Interviewer: How does an antibody grip a surface that mixes opposite charges on its strands with a proline-rich, largely nonpolar tail? That is the problem posed by this S-protein homolog from Dillenia turbinata.

The target sequence is: METTLCAMAIVLVFANLGGKAMGDQIQVRIQNQLGEAMNIKIHCQTREKDLGSKVIAKGEEIEWRTISTKQGLPYYCDVEWNEGNGFRFKAFSSSKGGRCQSECFWGIREGGPLLLNQHKGTWDLMPFNPLPV

The starting Fv, numbered sequentially along each chain, is: VH: EVQLQESGPSLVKPSQTLSLTCSVTGDSDTDDAWSWIRKFPGNKLEYMGYIFPDGRAFYHPSLKSRISITRDTSKNQHYLQLSSVTTEDTATYYCANLDEGYWGEGTLVTVSA VL: DIVLTQSPATLSVTPGDSVSLSCRASQSVLAALHWYQQKSHESPRLLIKYANQLHSGIPSRFSGSGSGTDFTLSINSVETEDFGMYFCQQSLSKTSTFGGGTKLEIK

Structure prediction before any mutation:
């Protein structure tokens, strides 16, 4: 009974997320742009969803679609290549601080993550953190 | 609007552990990283470390043997512990989200016998 | 650690003057250089991120330039509320560091 009544919170969820959730998606792409031909191990996740660890060669990429509205959870990606090199960055955020345009296209370089600014055609260095222990 | 507030004792004796709490309120992104920074007398700022929402932390190597940063996601709080303090640890301690530019008000902690 | 050297240490100006504050890194930080203002008894306030990106809510009289090792914060027509300390911070290396600061004071 209580699970049925709590599950009828479905009405609230569906009413709030109707066509917006399905129509408000954005693609995230992350490409290995290292100068040296090295593989990147990349692991992207939210607090609720884990995309798993993947290895991508130079010029290869991973991609996924996510909800771009404020109900969308931020994605954090741990990136590493050879011994001791790597960082963690926020690959997607629905907050006003996000800088994606029609998509979030990232290039991973030795100096950090770069986000393509589609209006200017430039790759802009974006925030990152040391890999946590 | 996001607000960060540090709390804890303002006076700590040498050799004890300094313990501070950062409380985050407002429309905070609980999935973000939270940092600790301190400002010494004379306006020198020092980055101490951060904690990620998944509980993993990074510590500045100069503090690694004495520092612990932990969190309680259900309370939207994170905690700083600095052990074996000396008078040289006297500083104003801030919690921050450096990526978004949010800083707490800071709390002065004096280490004195 | 990457050392950030700010100059001058103190800059005395009259409101209305335009000023430039320098931050020099001991090695390249690319564009991962940020500027903060801190007034007495207040928390640091982010002004510029990534060398030249004006933070939301910051007046347009503030601007930043530079890349690599040499960075400049410019204030066009200083106002009375602009006096205080200014710090640069680099976020490229694992151990983020701050500069020693420039005090902007009224002449």
């Amino acid at each position: 009974m209580e699970t049925t009544l709590c599950a009828m919170a479905i009405v609230l969820v569906f009413a709030n997320l109707g066509g917006k959730a399905m129509g408000d998606q954005i693609q995230v792409r992350i490409q290995n742009q290292l100068g040296e031909a090295m593989n990147i191990k990349i692991h992207c996740q939210t607090r609720e969803k884990d995309l798993g660890s993947k290895v991508i060669a130079k010029g290869e990429e991973i991609e996924w679609r996510t909800i771009s509205t404020k109900q969308g959870l931020p994605y954090y990606c741990d990136v590493e290549w050879n011994e001791g090199n790597g960082f963690r960055f926020k690959a997607f955020s629905s907050s006003k601080g996000g800088r994606c345009q029609s998509e979030c296209f990232w290039g991973i370089r030795e100096g950090g993550p770069l986000l393509l600014n589609q209006h200017k055609g430039t790759w802009d260095l974006m925030p990152f953190n040391p890999l946590p222990v | 609007e996001v607000q960060l507030q540090e709390s804890g004792p303002s006076l700590v004796k040498p050799s004890q552990t300094l313990s501070l709490t950062c409380s985050v309120t407002g429309d905070s992104d609980t999935d973000d990283a939270w940092s600790w920074i301190r400002k010494f007398p004379g306006n020198k700022l020092e980055y101490m470390g951060y904690i990620f929402p998944d509980g993993r932390a990074f510590y500045h190597p100069s503090l690694k043997s004495r520092i612990s940063i932990t969190r309680d996601t259900s309370k939207n709080q994170h905690y700083l512990q600095l052990s074996s303090v000396t008078t040289e640890d006297t500083a104003t301690y801030y919690c921050a989200n450096l990526d978004e530019g949010y800083w707490g008000e800071g709390t002065l902690v004096t280490v004195s016998a | 650690d990457i050392v950030l050297t700010q100059s001058p240490a103190t800059l005395s100006v009259t409101p209305g003057d335009s000023v430039s504050l320098s931050c020099r890194a001991s090695q390249s930080v690319l564009a991962a250089l940020h500027w903060y203002q801190q007034k007495s008894h207040e928390s640091p306030r982010l002004l510029i991120k990534y060398a030249n990106q004006l933070h939301s809510g910051i007046p347009s009289r503030f601007s930043g330039s530079g890349s690599g090792t040499d960075f400049t914060l410019s204030i066009n027509s200083v106002e009375t509320e602009d006096f205080g300390m200014y710090f640069c911070q680099q976020s490229l290396s694992k151990t983020s560091t701050f500069g020693g600061g420039t005090k902007l004071e009224i002449k």

Designer: The target's strands present Y76, D78, R88 and K90, and its tail runs from L125 to V133. Nothing here is measured in a lab: a model predicts each structure, and its interface score decides each effect.

Interviewer: The first round pairs light-chain Y50->R and Q53->L. Y50 rests on the target's L125, M126 and P127, and Q53 hydrogen-bonds to its R99.

Designer: The pair is far inferior by the score, and no reliable pose emerges. A charge probably suits that nonpolar stretch poorly, though the leucine also removes a polar group.

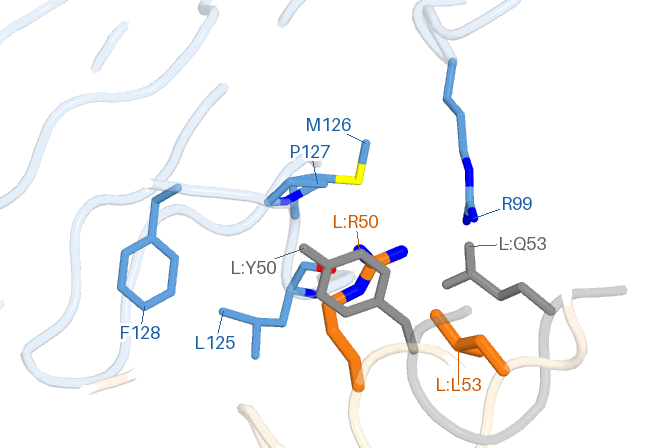
Light-chain Y50->R and Q53->L near target R99 and L125 to F128, with old side chains gray, new ones orange and target residues blue. In every panel, a dashed line is a polar contact in that particular model; the text counts only contacts that most of the models share.

Interviewer: What about heavy-chain D29->L with R56->Y? D29 grazes target P74, while R56 forms a salt bridge with D78, lies near R88 and packs against P132.

Designer: By the score, this is far inferior to the starting design. Without a trustworthy pose, I cannot say which mutation is responsible.

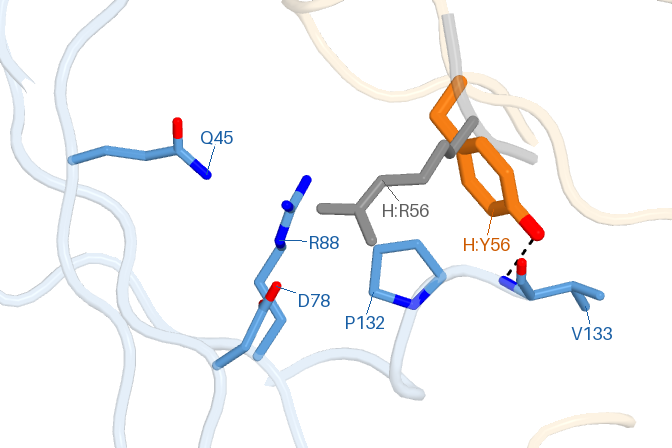
Heavy-chain R56->Y near target D78, R88 and P132.

Interviewer: Next come heavy-chain D32->N and D54->G. D32 bonds to target Y76 and K90, and D54 pairs with R88.

Designer: They are far inferior by the score, with no dependable placement. Removing two acids that face basic residues plausibly costs electrostatic attraction.

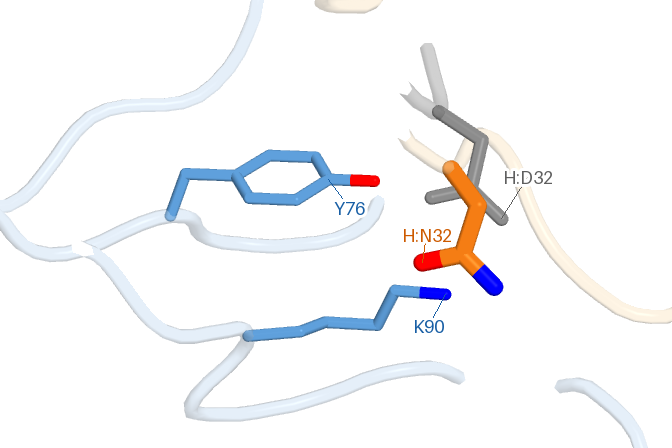
Heavy-chain D32->N near target Y76 and K90.

Interviewer: Take heavy-chain A57->L and light-chain Y50->D. A57 bonds backbone to backbone with target V133, and Y50 lies along the tail.

Designer: The score marks this far inferior, and the pose is uncertain. Both charges have now fared badly at light-chain 50, suggesting the tail prefers a ring there, although neither mutation comes alone.

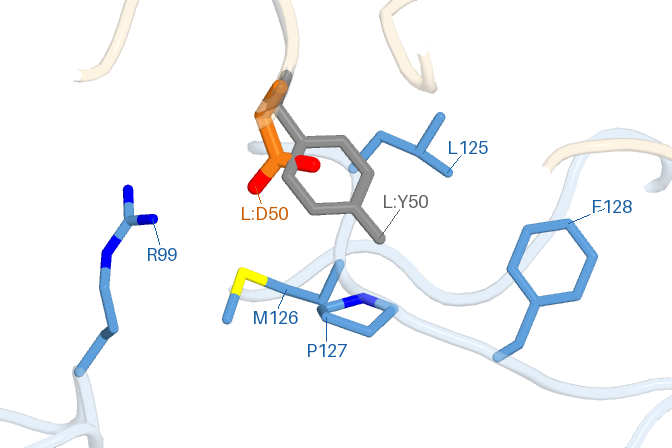
Light-chain Y50->D laid onto the earlier pose, beside target L125 to F128.

Interviewer: And heavy-chain F52->D with light-chain S91->Y? F52 packs against target Y76 and R88, and S91 brushes F128.

Designer: That is inferior by the score, so the starting design remains the incumbent. No firm pose is available, but aspartate may lack the broad packing surface of phenylalanine.

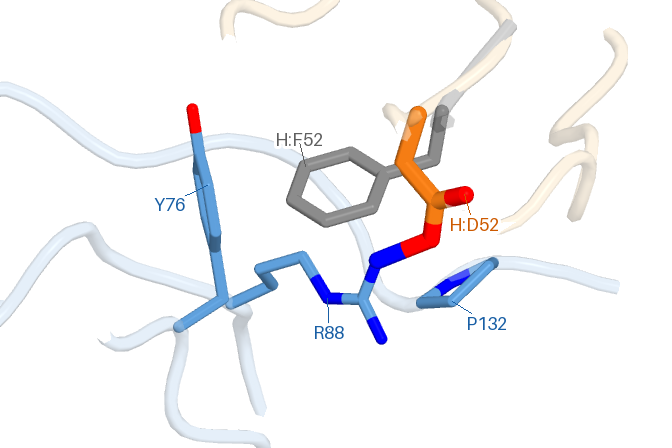
Heavy-chain F52->D near target Y76, R88 and P132.

Interviewer: Now light-chain L30->I and K94->R. L30 touches target G111, while K94 bonds to the G84 backbone and leans on P130.

Designer: Far superior by the score, this pair becomes the incumbent. I30 stays on G111, and R94 packs against P130 and V133, though heavy-chain D31 loses its backbone bond to Y76. Arginine's flat end may cover the tail better, but the two mutations share the credit.

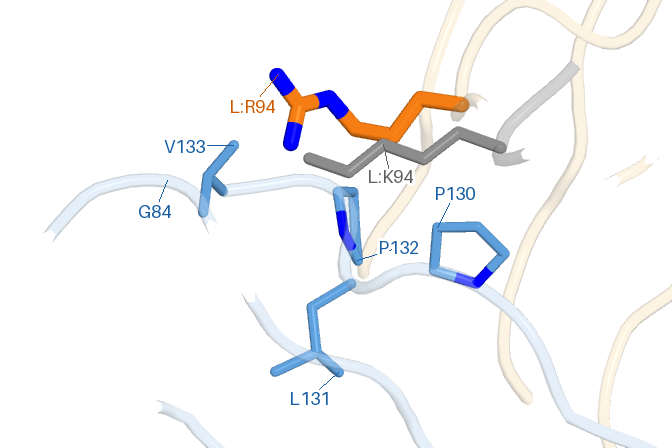
Light-chain K94->R near target G84 and P130 to V133.

Interviewer: This round has heavy-chain T30->H and L98->Q. Neither original residue touches the target consistently.

Designer: The result is superior by the score, and both carry forward. The new residues make no lasting contact either, although heavy-chain A33 now reaches target N129. The contacts leave the gain largely unexplained.

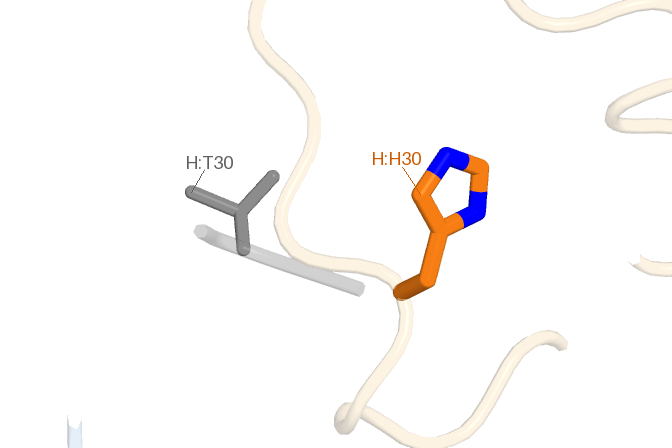
Heavy-chain T30->H, with the old binder laid onto the new pose and no target residue close enough to draw.

Interviewer: Consider heavy-chain R56->K and light-chain L92->F. R56 still pairs with target D78, and L92 skims E110, G111, F128 and P130.

Designer: It is inferior to the incumbent by the score. K56 loses the D78 bridge yet stays near positive R88, and F92 only grazes E110. Keeping the repulsion without the attraction may be the cost.

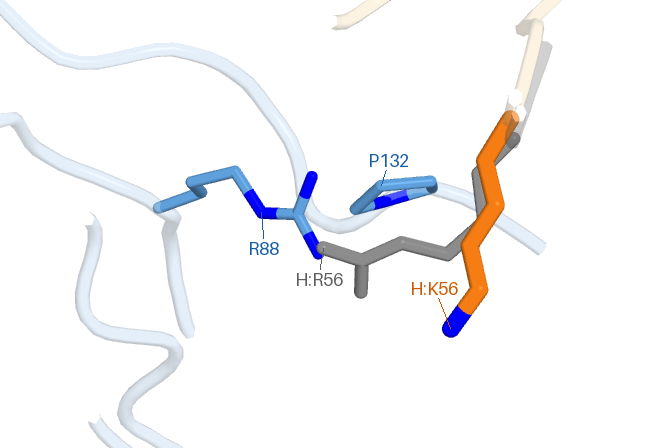
Heavy-chain R56->K near target R88 and P132, with the old binder laid onto the new pose.

Interviewer: How about heavy-chain Q98->T and D99->Q? Q98 has no regular partner, while D99 contacts target P127 and hydrogen-bonds to N129.

Designer: They are about level by the score, so the incumbent stays. T98 remains unengaged, and Q99 bonds to the F128 backbone. Position 99 apparently does not need a charge.

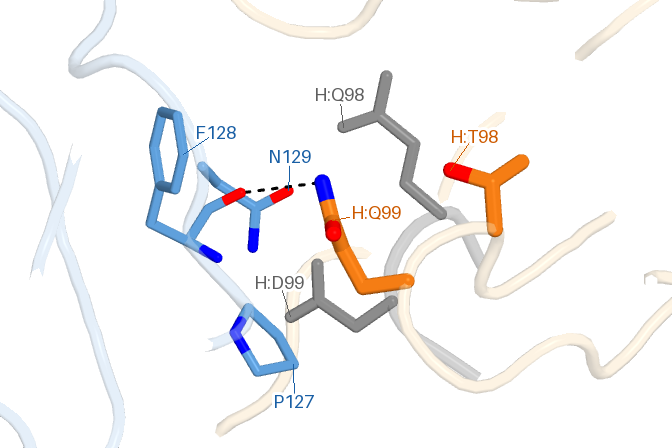
Heavy-chain Q98->T and D99->Q near target P127, F128 and N129.

Interviewer: Then come heavy-chain Y50->M and Q98->L. This Y50 bonds to the backbone of target P130 and packs against P132, while Q98 makes no stable contact.

Designer: The variant is far inferior by the score. M50 rests on N129 instead, L98 finds no partner, and heavy-chain A33 and F52 lose tail contacts. Either the lost tyrosine or the restored leucine could matter.

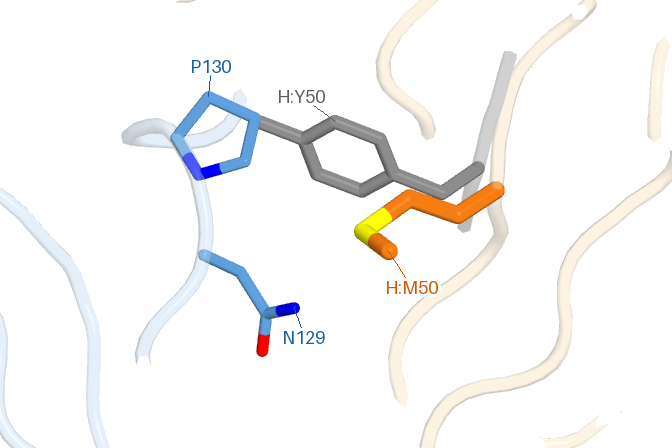
Heavy-chain Y50->M near target N129 and P130, with the old binder laid onto the new pose.

Interviewer: Suppose heavy-chain Y50->V accompanies R56->G, replacing the residues that bond to target P130 and D78.

Designer: The score is essentially unchanged, and the incumbent holds. V50 and G56 hardly reach the tail, but heavy-chain D31 and D32 gain salt bridges to target R47 and K90. Those also appear with R56->K, so they cannot be the whole explanation. Glycine may help by shedding the repulsion from R88. Neither original side chain looks indispensable, which casts some suspicion on L98 in the previous round.

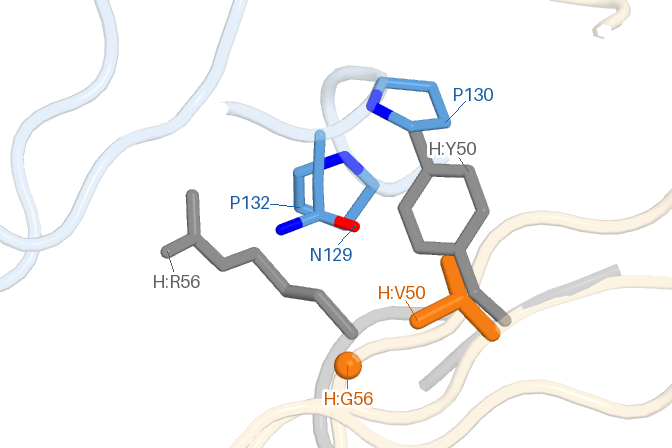
Heavy-chain Y50->V and R56->G near target N129, P130 and P132, with the old binder laid onto the new pose.

Interviewer: What of heavy-chain H30->T and P53->Y? Neither H30 nor P53 holds a steady contact.

Designer: This is superior by the score and takes over as incumbent. The restored T30 makes backbone hydrogen bonds with target Y76 and K90, and Y53 packs against R47. Heavy-chain D29 also bonds to R47, and D32 pairs with R88. The first heavy-chain loop seems to settle better against the strands.

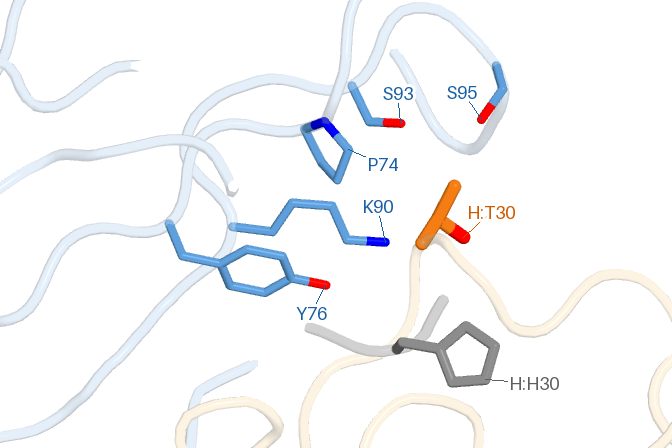
Heavy-chain H30->T near target P74, Y76 and K90, with the old binder laid onto the new pose.

Interviewer: Next, heavy-chain D29->L joins light-chain A32->P and S93->A. D29 has that backbone bond with target R47, A32 brushes F128, and S93 brushes P130.

Designer: By the score the trio is far inferior, and it yields no credible pose. Proline may distort its loop, but D29->L has now appeared in two poor variants and is also suspect.

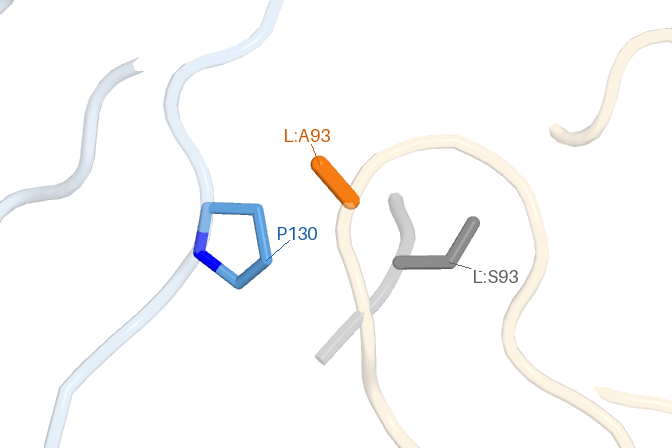
Light-chain S93->A laid onto the earlier pose, beside target P130.

Interviewer: Take heavy-chain D32->E and F52->I. D32 contacts target Y76 and R88, while F52 spans R88, N129, L131 and P132.

Designer: That comes out inferior by the score. The pose shifts, E32 pairs with K90, I52 keeps only R88, and heavy-chain D54 loses its salt bridge. As with F52->D, the ring's reach is probably missed.

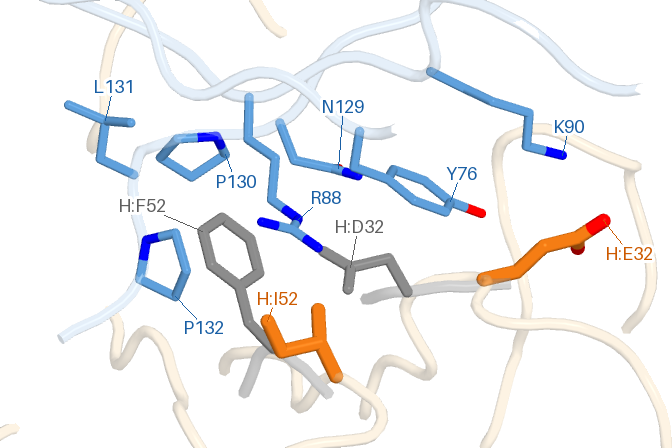
Heavy-chain D32->E and F52->I near target Y76, R88, K90 and N129 to P132.

Interviewer: And heavy-chain D54->E and D99->I with light-chain S96->L? D54 pairs with target R88, D99 bonds to N129, and S96 has no consistent contact.

Designer: The set is superior by the score and is kept. E54 retains R88 despite approaching negative D78, I99 packs against P127, F128 and N129, and L96 grazes P130. Heavy-chain D29 now bonds to Y76 and K90. Nonpolar coverage of the tail plausibly helps, though no mutation is isolated.

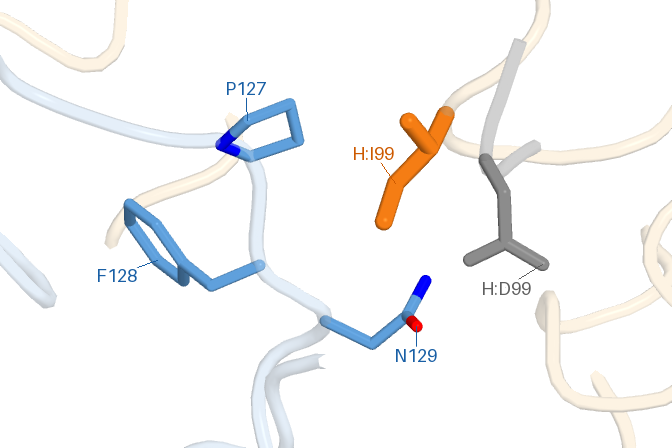
Heavy-chain D99->I near target P127, F128 and N129.

Interviewer: Which design is best overall?

Designer: That last one, far superior to the start by the score and with a confidently predicted interface. It carries heavy-chain P53->Y, D54->E, L98->Q and D99->I, plus light-chain L30->I, K94->R and S96->L.

Its sequence is: VH: EVQLQESGPSLVKPSQTLSLTCSVTGDSDTDDAWSWIRKFPGNKLEYMGYIFYEGRAFYHPSLKSRISITRDTSKNQHYLQLSSVTTEDTATYYCANQIEGYWGEGTLVTVSA VL: DIVLTQSPATLSVTPGDSVSLSCRASQSVIAALHWYQQKSHESPRLLIKYANQLHSGIPSRFSGSGSGTDFTLSINSVETEDFGMYFCQQSLSRTLTFGGGTKLEIK

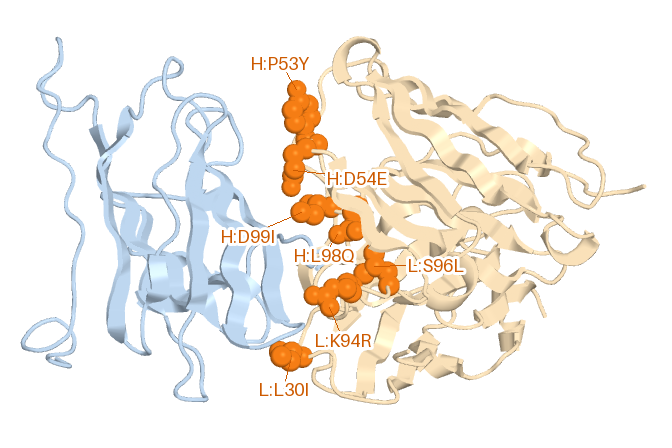
The final complex, with the target pale blue, the binder pale orange and side chains that differ from the start as orange spheres.

Interviewer: So what does this target want from a binder?

Designer: The predictions favor acids facing its basic strands and broad packing along its tail. Heavy-chain D29 meets target K90 and Y76, and an acid at heavy-chain 54 meets R88. Heavy-chain F52 spans strand and tail, while light-chain Y50 and heavy-chain I99 cover the region around P127 and F128. Light-chain R94 holds G84 and the tail's end, light-chain I30 rests on E110 and G111, and polar heavy-chain D32 and Q98 bond to N129. Heavy-chain 50 and 56 can shrink together, though other replacements there fare poorly.

Since the mutations come in groups, the warnings are provisional. Avoid charge at light-chain 50, losing the ring at heavy-chain 52, leucine at heavy-chain 29 or 98, and stripping away the acids that face R88 and K90.